Designing a minibinder for leucine-rich repeat-containing protein 57-like

The target is leucine-rich repeat-containing protein 57-like from Bilateria, possibly a single domain of it: MGNSAVKQHLQNAEKTGVCQLGKMGIEEVPPALHRLVGNLRTLDMSENKIIYLPANMGDFGQLKSLNISNNRIVSLPENIGKLKRIETLIASHNHITGLTPTVCKLNTLKIVSFGNNNLTKFPMELCGLRCLNVLELQSNKIAEVPDGVETLQCIELNLNQNQISKVSARLAECPRLKCCDCEYMERYTATKKKFA

The starting design is a 79-residue minibinder: MAEVVEMELVGEGKHLKIFEFEFRGYTYVLLAFEKKTRREGDVLVLERSLPTPEGPRRFRFRIRKTSNPKIWRAEIEEV

Folding the sequences together gives this model.
């Protein structure tokens, strides 16, 4: 996809509030995207080569849906916590190792995916998000489900294909959790016997 | 062919029971979500893949209360 295709999608988004930049070989978020901060409701930048989101990503105050899946993203910018209307964040198939603390401010999120990343810790920053329905964390490197998880509000949690060896009993106290797809979540611990 | 184990009920909430048990030399934690569990009378029936040294293997669990409310009994069969 060439420069003219990106330019056309930016022009269309001025009218529609929908910007579709998927599968365009994009290595950097186009600077011209910033002129859409007042209007943009849906942004699809999936299947590109993006490593960093702009530091001002949170300026998109009308944004309800962000798809950045299948990129090379290593972290989310701290400013992302200013997305006051965000409902859907799809960031699967990236290289994310941890979340900025400001994601705890994204109180409108309903659907979140960080599947197929490099998370090593359960993202406690997402616990307490009162509108959260679906949380996808499959295919990461998460080692445990810790105490404090009882504040997680989601209905569906996917923890398949992680490295979980400890699960807090407080998971049962999650108020809305009705299923967890966790085929590999059960703790696998070799029992070591000491020889006397 | 079913192996019988005792499971400790280590967590219980509205939609989830969490069991801890030893099986074939390993300690497991089983998440028994109400939505993913059938009831056959007093028996909870579910299937799960357990990690093993040879890779994941699929098992059927038939789990029931004992006289001790913290201890449940499971029949475990590979499927």
């Amino acid at each position: 996809m060439g420069n003219s295709a990106v330019k056309q999608h930016l022009q269309n988004a001025e009218k529609t509030g929908v910007c579709q930049l998927g599968k365009m070989g994009i290595e950097e978020v186009p600077p011209a995207l910033h002129r859409l901060v007042g209007n943009l409701r849906t942004l699809d930048m999936s299947e590109n080569k993006i490593i960093y989101l702009p530091a001002n990503m949170g300026d998109f105050g009308q944004l309800k849906s962000l798809n950045i899946s299948n990129n090379r993203i290593v972290s989310l910018p701290e400013n992302i916590g200013k997305l006051k209307r965000i409902e859907t964040l799809i960031a699967s198939h990236n290289h994310i190792t941890g979340l900025t603390p400001t994601v705890c401010k994204l109180n409108t999120l309903k659907i979140v995916s960080f599947g197929n990343n490099n998370l090593t810790k359960f993202p406690m920053e997402l616990c307490g998000l009162r509108c959260l329905n679906v949380l996808e964390l499959q295919s990461n490197k998460i080692a445990e489900v810790p105490d404090g998880v009882e504040t997680l509000q989601c209905i569906e949690l996917n923890l398949n294909q992680n490295q979980i060896s400890k699960v807090s009993a407080r998971l049962a106290e999650c108020p809305r959790l009705k299923c967890c797809d966790c085929e590999y979540m059960e703790r696998y611990t070799a029992t070591k016997k000491k020889f006397a | 062919m079913a192996e019988v184990v005792e499971m400790e009920l280590v967590g219980e909430g509205k939609h989830l029971k969490i069991f801890e048990f030893e099986f074939r030399g390993y300690t497991y934690v089983l998440l028994a979500f109400e939505k993913k569990t059938r009831r056959e009378g007093d028996v909870l029936v579910l299937e799960r893949s357990l990690p093993t040294p040879e890779g994941p293997r699929r098992f059927r669990f038939r789990i029931r209360k004992t006289s001790n409310p913290k201890i449940w009994r499971a029949e475990i069969e590979e499927v």

All structures and effects described here come from computation and are not experimental measurements.

Variant 1. Would you rate L30R + R48Y as positive, negative or null for modelled affinity? Prediction: negative, most likely. In the starting design, L30 on the binder's third strand rests against target E186, while R48 on the fifth strand only grazes it. Arginine at 30 could in principle pair with that glutamate, but the variant cannot be placed reliably on the target, and neither substitution can be singled out. The starting sequence remains the working design.

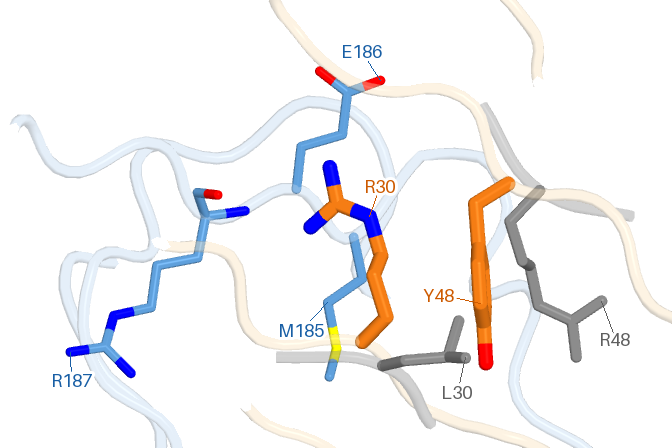
L30R + R48Y beside target M185, E186 and R187, with old side chains in gray, new ones in orange and target residues in blue. The close-ups each come from a single predicted structure, whose polar contacts are dashed; the discussion ignores those that don't recur across predictions.

Variant 2. How should L30K + S49N rank against the working design in binding the target? Prediction: below it. Besides L30, this replaces binder S49, a fifth-strand residue that touches and hydrogen-bonds to target E183. Again the binding position is uncertain. Both variants with a positive charge at 30 fare worse, which suggests that a nearby glutamate is not reason enough to add one, although each carries a second substitution.

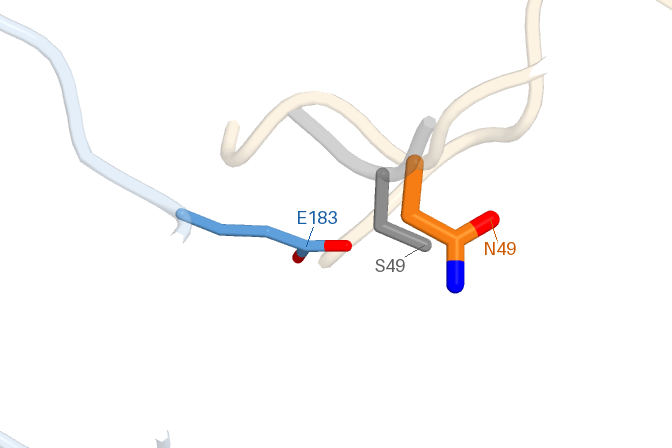
S49N beside target E183.

Variant 3. In the model, does F33D tighten or loosen the complex? Prediction: it tightens the complex. Binder F33, on the third strand, lies across target L177, K178, C179 and C180. The smaller aspartate still meets C179 and adds a hydrogen bond to the backbone of C180. The binder shifts: its E34 now touches target K178 and bonds to it backbone to backbone, its H15 reaches target R176, and its Y26 leaves target A190. This stretch of the target seems to favor a compact polar partner for its backbone over a bulky ring. F33D enters the working design.

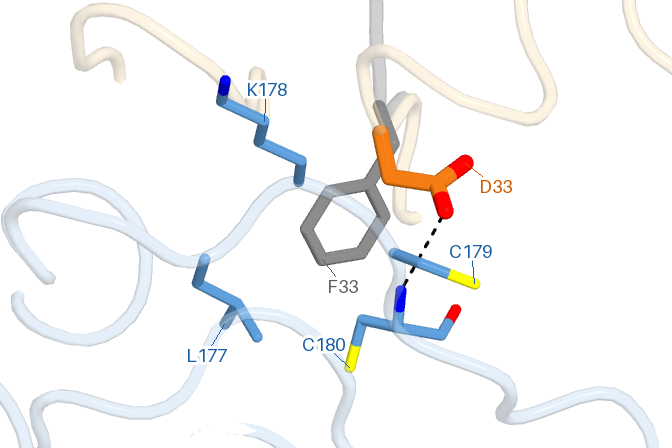
F33D with target L177, K178, C179 and C180.

Variant 4. Is E6L positive, negative or null for predicted affinity? Prediction: strongly negative, most likely. E6 sits on the binder's first strand and makes no consistent contact with the target, yet with leucine there the model finds no dependable arrangement for the complex. The contacts do not explain this result, and E6 stays.

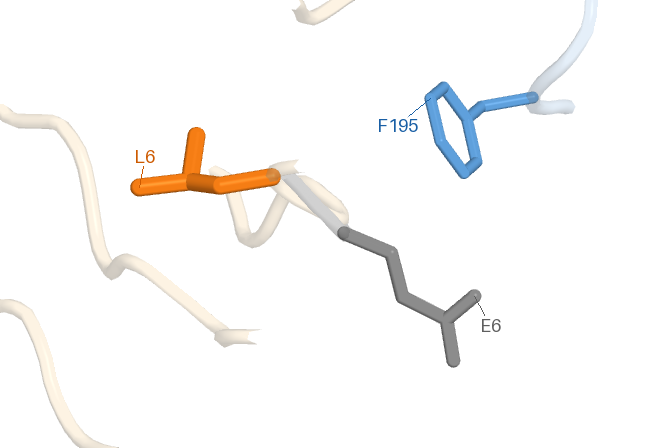
E6L and target F195, with the variant laid onto the earlier design's pose.

Variant 5. Where does L16I + E34D rank against the working design in modelled binding? Prediction: far below it. On the binder's second strand, L16 nestles against L171 and A172 of a target helix; isoleucine keeps A172 but trades L171 for L177. In the binder's loop, D34 only brushes target K178 and lacks the backbone hydrogen bond that E34 makes. Binder K35 also loses its backbone bond to K178, and binder H15 leaves target R176. Both substitutions look conservative, but together they appear to unseat this loop, and their shares cannot be separated.

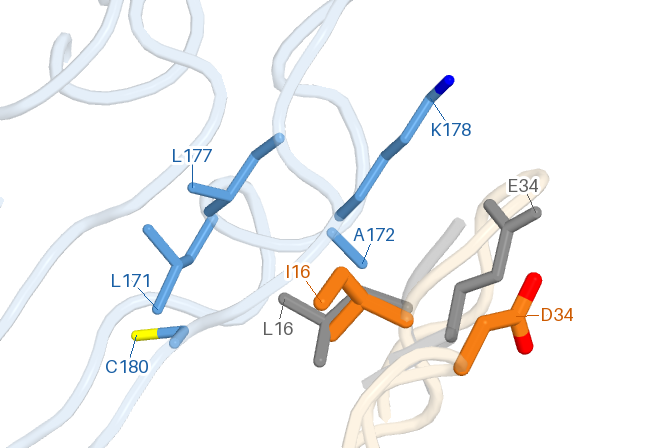
L16I + E34D with target L171, A172, L177, K178 and C180.

Variant 6. Does L31W make the computed complex tighter or looser? Prediction: much looser. Binder L31, on the third strand, fits against target C180 and C182. Tryptophan is also hydrophobic, but its rigid double ring is far larger, and the variant has no well-defined position on the target. The site plausibly suits something the size and shape of leucine, which is retained.

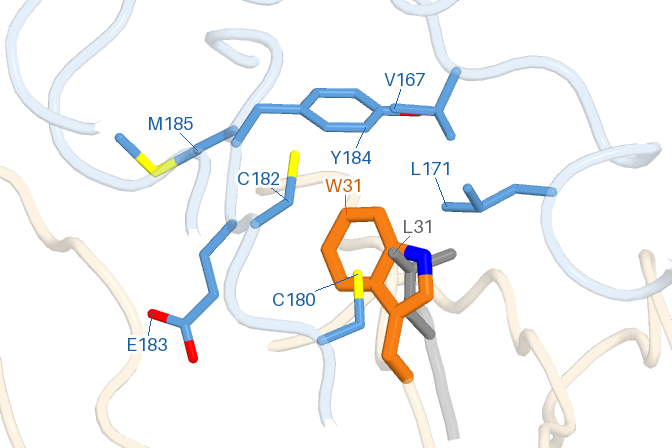
L31W among target V167, L171, C180 and C182 through M185.

Variant 7. Should R48E be rated positive, negative or null for modelled affinity? Prediction: strongly negative, most likely. In the working design, binder R48 donates a hydrogen bond to the backbone of target C180. Glutamate cannot do this, and it puts a negative charge near target D181. Binder D33 now lies close to D181 as well. A lost bond combined with crowded acidic groups probably accounts for the drop, and R48 stays.

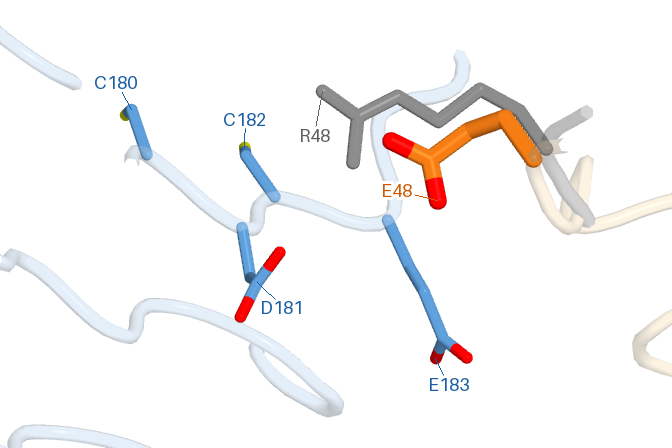
R48E with target C180, D181, C182 and E183.

Variant 8. How does L31T + K36N rank against the working design in predicted binding? Prediction: far below it. Threonine offers less hydrophobic surface than binder L31 to target C180 and C182. Asparagine lacks the charge with which K36, in the binder's loop, forms a salt bridge to target D181. The model cannot settle on a placement for this variant, and either loss, or both, could be responsible.

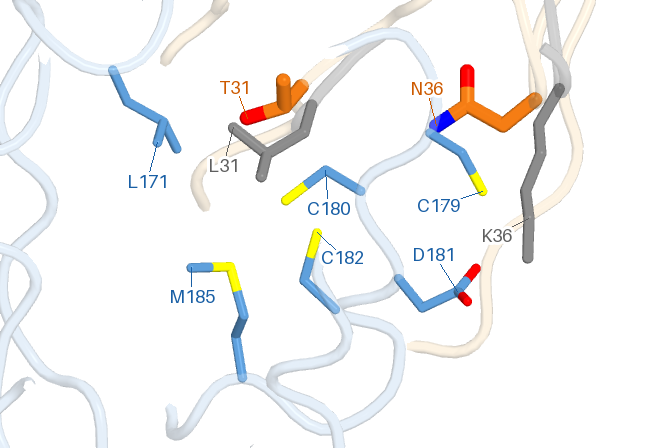
L31T + K36N near target L171, C179 through C182 and M185, with the variant laid onto the earlier design's pose.

Variant 9. In the model, does R48Q tighten or loosen the complex? Prediction: it loosens the complex. Glutamine is shorter than arginine and uncharged, and it only skims target C182. Binder K36 takes up a hydrogen bond to the backbone of target C180, apparently without making up for the arginine. The penalty is smaller than with R48E, consistent with charge repulsion adding to the harm there.

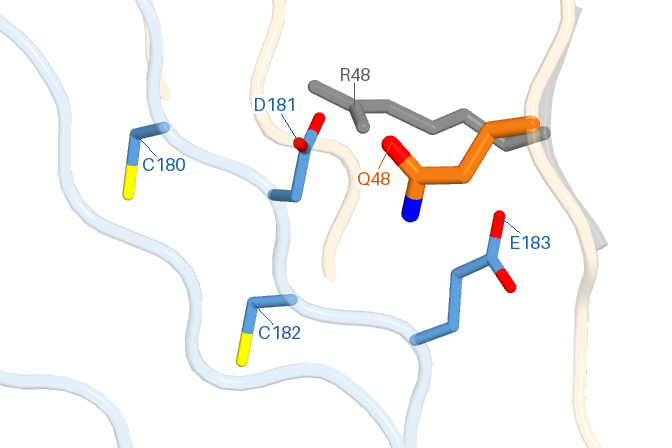
R48Q with target C180, D181, C182 and E183.

Variant 10. Would you call V29L + K35Y positive, negative or null for computed affinity? Prediction: positive, most likely. Binder V29, on the third strand, has no lasting hold on the target, whereas the longer leucine reaches target V167 and Y184. In the binder's loop, Y35 gives up the salt bridge from K35 to target E156 but keeps the backbone bond to target K178 and the contact with C179. Binder H15 gains a hydrogen bond to the backbone of target P175, while binder I18 leaves target A169 and binder D33 comes near target D181. The new hydrophobic contact is a plausible source of the gain, but neither substitution is tested alone. Both join F33D in the working design.

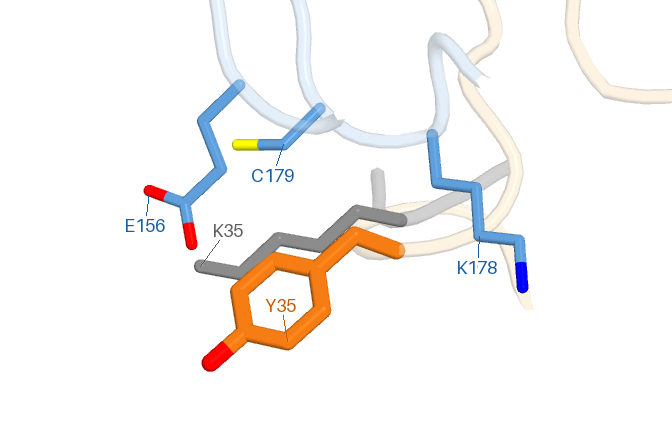
K35Y with target E156, K178 and C179.

Variant 11. Where should E34P rank against the working design in modelled binding? Prediction: far below it. Proline in the binder's loop still touches target K178, but the backbone hydrogen bond between the two positions disappears. Proline has no backbone NH to donate and restricts the shape of a loop, either of which could break the pairing. Binder D33 is no longer close to the like charge of target D181, but any relief is evidently too small to compensate.

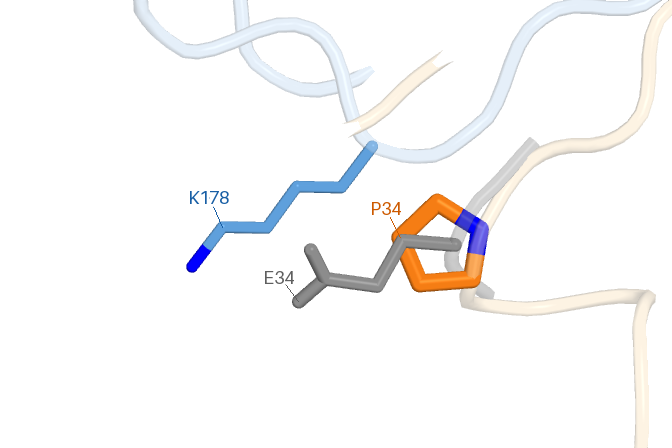
E34P beside target K178.

Variant 12. Does Y26H tighten or loosen the computed complex? Prediction: it loosens the complex. Y26, on the binder's third strand, lies against M185 and R187 of a target strand. The smaller, more polar histidine maintains neither contact, which suggests that this surface needs the reach and breadth of the tyrosine ring. Binder D33 again ends up farther from target D181, with no net benefit.

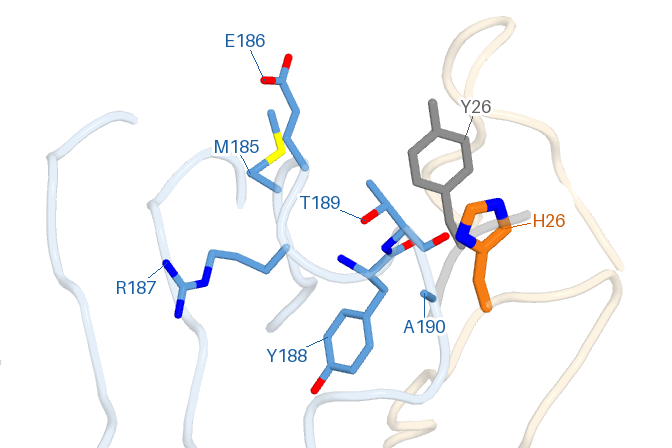
Y26H beside target M185 through A190.

Variant 13. Is H15E + E20W positive, negative or null for predicted affinity? Prediction: strongly negative, most likely. H15, in a binder loop, hydrogen-bonds to the backbone of target P175 and leans on R176 and K178. Glutamate keeps only K178, now with a salt bridge. On the binder's second strand, tryptophan replaces the non-contacting E20 and meets target F195. Binder V10 also reaches F195, and binder Y35 touches target E156. New contacts thus do not guarantee a better design. The lost hold on P175 and R176 may outweigh them, though W20 could also contribute to the drop.

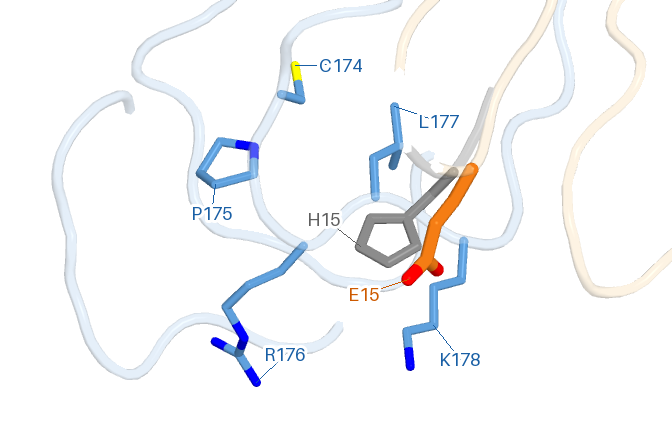
H15E with target C174, P175, R176, L177 and K178.

Variant 14. How should L16M + L29Y rank against the working design in computed binding? Prediction: below it. Binder M16 preserves the contacts with target L171 and A172 and adds L177. Binder Y29, however, loses target Y184 and scarcely reaches V167. The binder shifts, and although its I18 regains target A169, its Y26 and Y28 leave target M185 and its T27 loses a backbone bond to target E186. Tyrosine may be too bulky at 29, displacing the third strand, but an effect of M16 cannot be excluded.

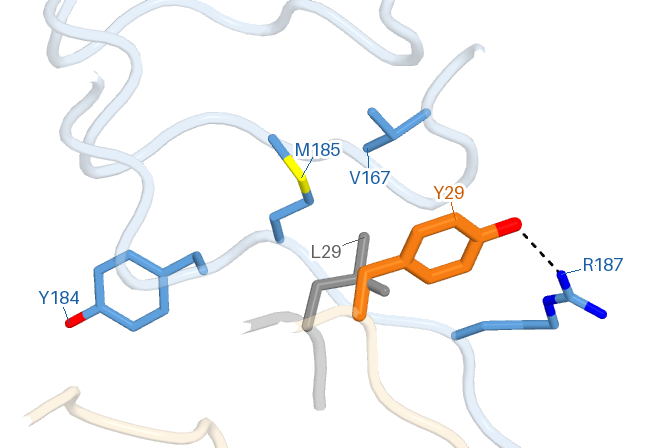
L29Y with target V167, Y184, M185 and R187.

Variant 15. In the model, does E34P + Y35S tighten or loosen the complex? Prediction: it loosens the complex greatly. Binder P34 again touches target K178 without the backbone bond, while S35 keeps both the backbone bond to K178 and the contact with target C179. Binder R48 loses its hydrogen bond to target C180 and the salt bridge it makes to D181 in the working design, and binder D33 also parts from D181. Since E34P alone carries a large penalty, this says little about serine at 35.

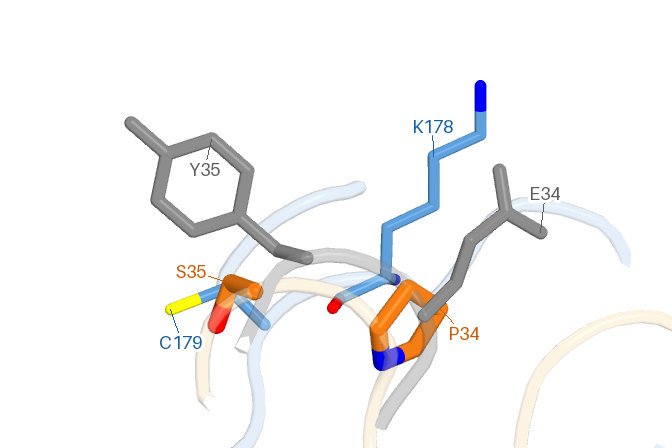
E34P + Y35S beside target K178 and C179.

Variant 16. Would you rate D33A as positive, negative or null for modelled affinity? Prediction: strongly negative, most likely. Alanine removes the like charge near target D181, but it also removes the hydrogen bond to the backbone of target C180 and only grazes K178, C179 and C180. Binder H15 and R48 lose their bonds to the target backbone, and binder P51 leaves target M185. Aspartate therefore outperforms both phenylalanine and alanine, suggesting that its hydrogen bond matters and that small size alone is not enough.

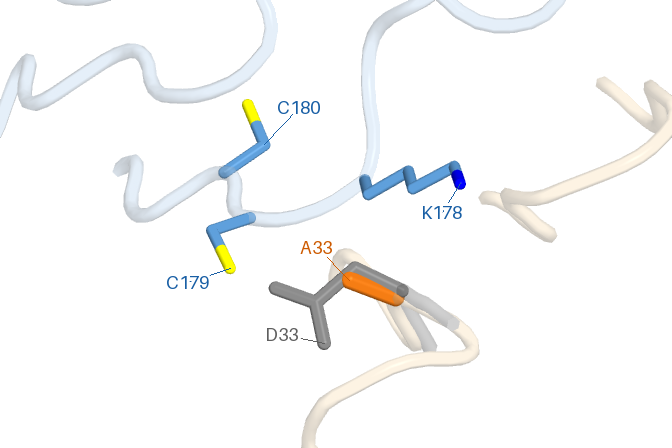
D33A with target K178, C179 and C180.

Variant 17. Where does R48L rank against the working design in predicted binding? Prediction: below it. Leucine can supply neither the hydrogen bond to the backbone of target C180 nor the salt bridge to target D181, and it finds no regular contact of its own. As with R48Q, binder K36 bonds to C180 without restoring the loss. Acidic, neutral polar and hydrophobic replacements all trail arginine, pointing to a need for a long, positively charged hydrogen-bond donor.

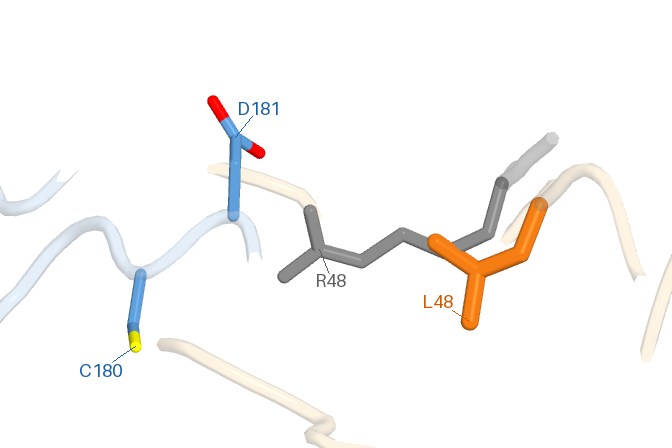
R48L beside target C180 and D181.

The best design overall carries V29L + F33D + K35Y, has a confidently modelled interface and is predicted to bind far better than the starting design: MAEVVEMELVGEGKHLKIFEFEFRGYTYLLLADEYKTRREGDVLVLERSLPTPEGPRRFRFRIRKTSNPKIWRAEIEEV

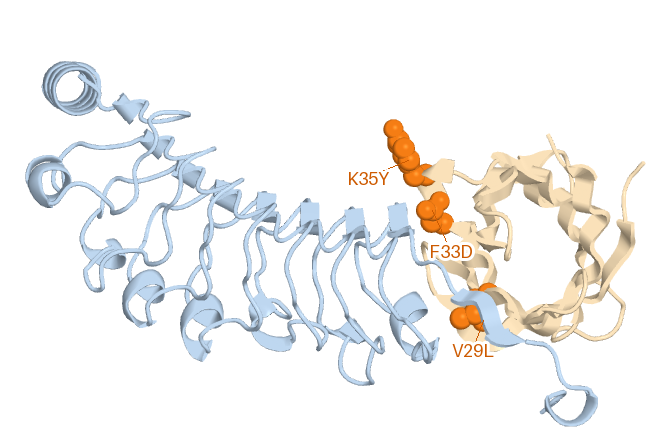
The whole final complex, with the target in pale blue, the binder in pale orange and the side chains that differ from the start as orange spheres.

The predictions favor a binder that engages the target from K178 to D181 through backbone hydrogen bonds and suitably placed charges. That means aspartate at binder position 33 and arginine at 48, both bonding to target C180, and a loop whose positions 34 and 35 pair with the backbone of target K178. Binder R48 and K36 supply positive charge opposite target D181, and binder H15 holds the adjoining target loop at P175 and R176.

Around this polar center, the predictions favor leucine-sized hydrophobic side chains: binder L16 and I18 against target L171 and A172, L29 against V167 and Y184, and L31 against C180. Binder Y26 provides a broad ring for target M185 and R187, beside the backbone bond from binder T27 to target E186. The evidence for H15, L16, L29, Y35 and K36 comes only from paired substitutions, and I18 and T27 are never varied.

The predictions argue against proline at binder position 34, alanine or phenylalanine at 33, tryptophan at 31, histidine at 26 and the loss of arginine at 48, especially to an acid. They also disfavor leucine at 6, for reasons the contacts leave unexplained.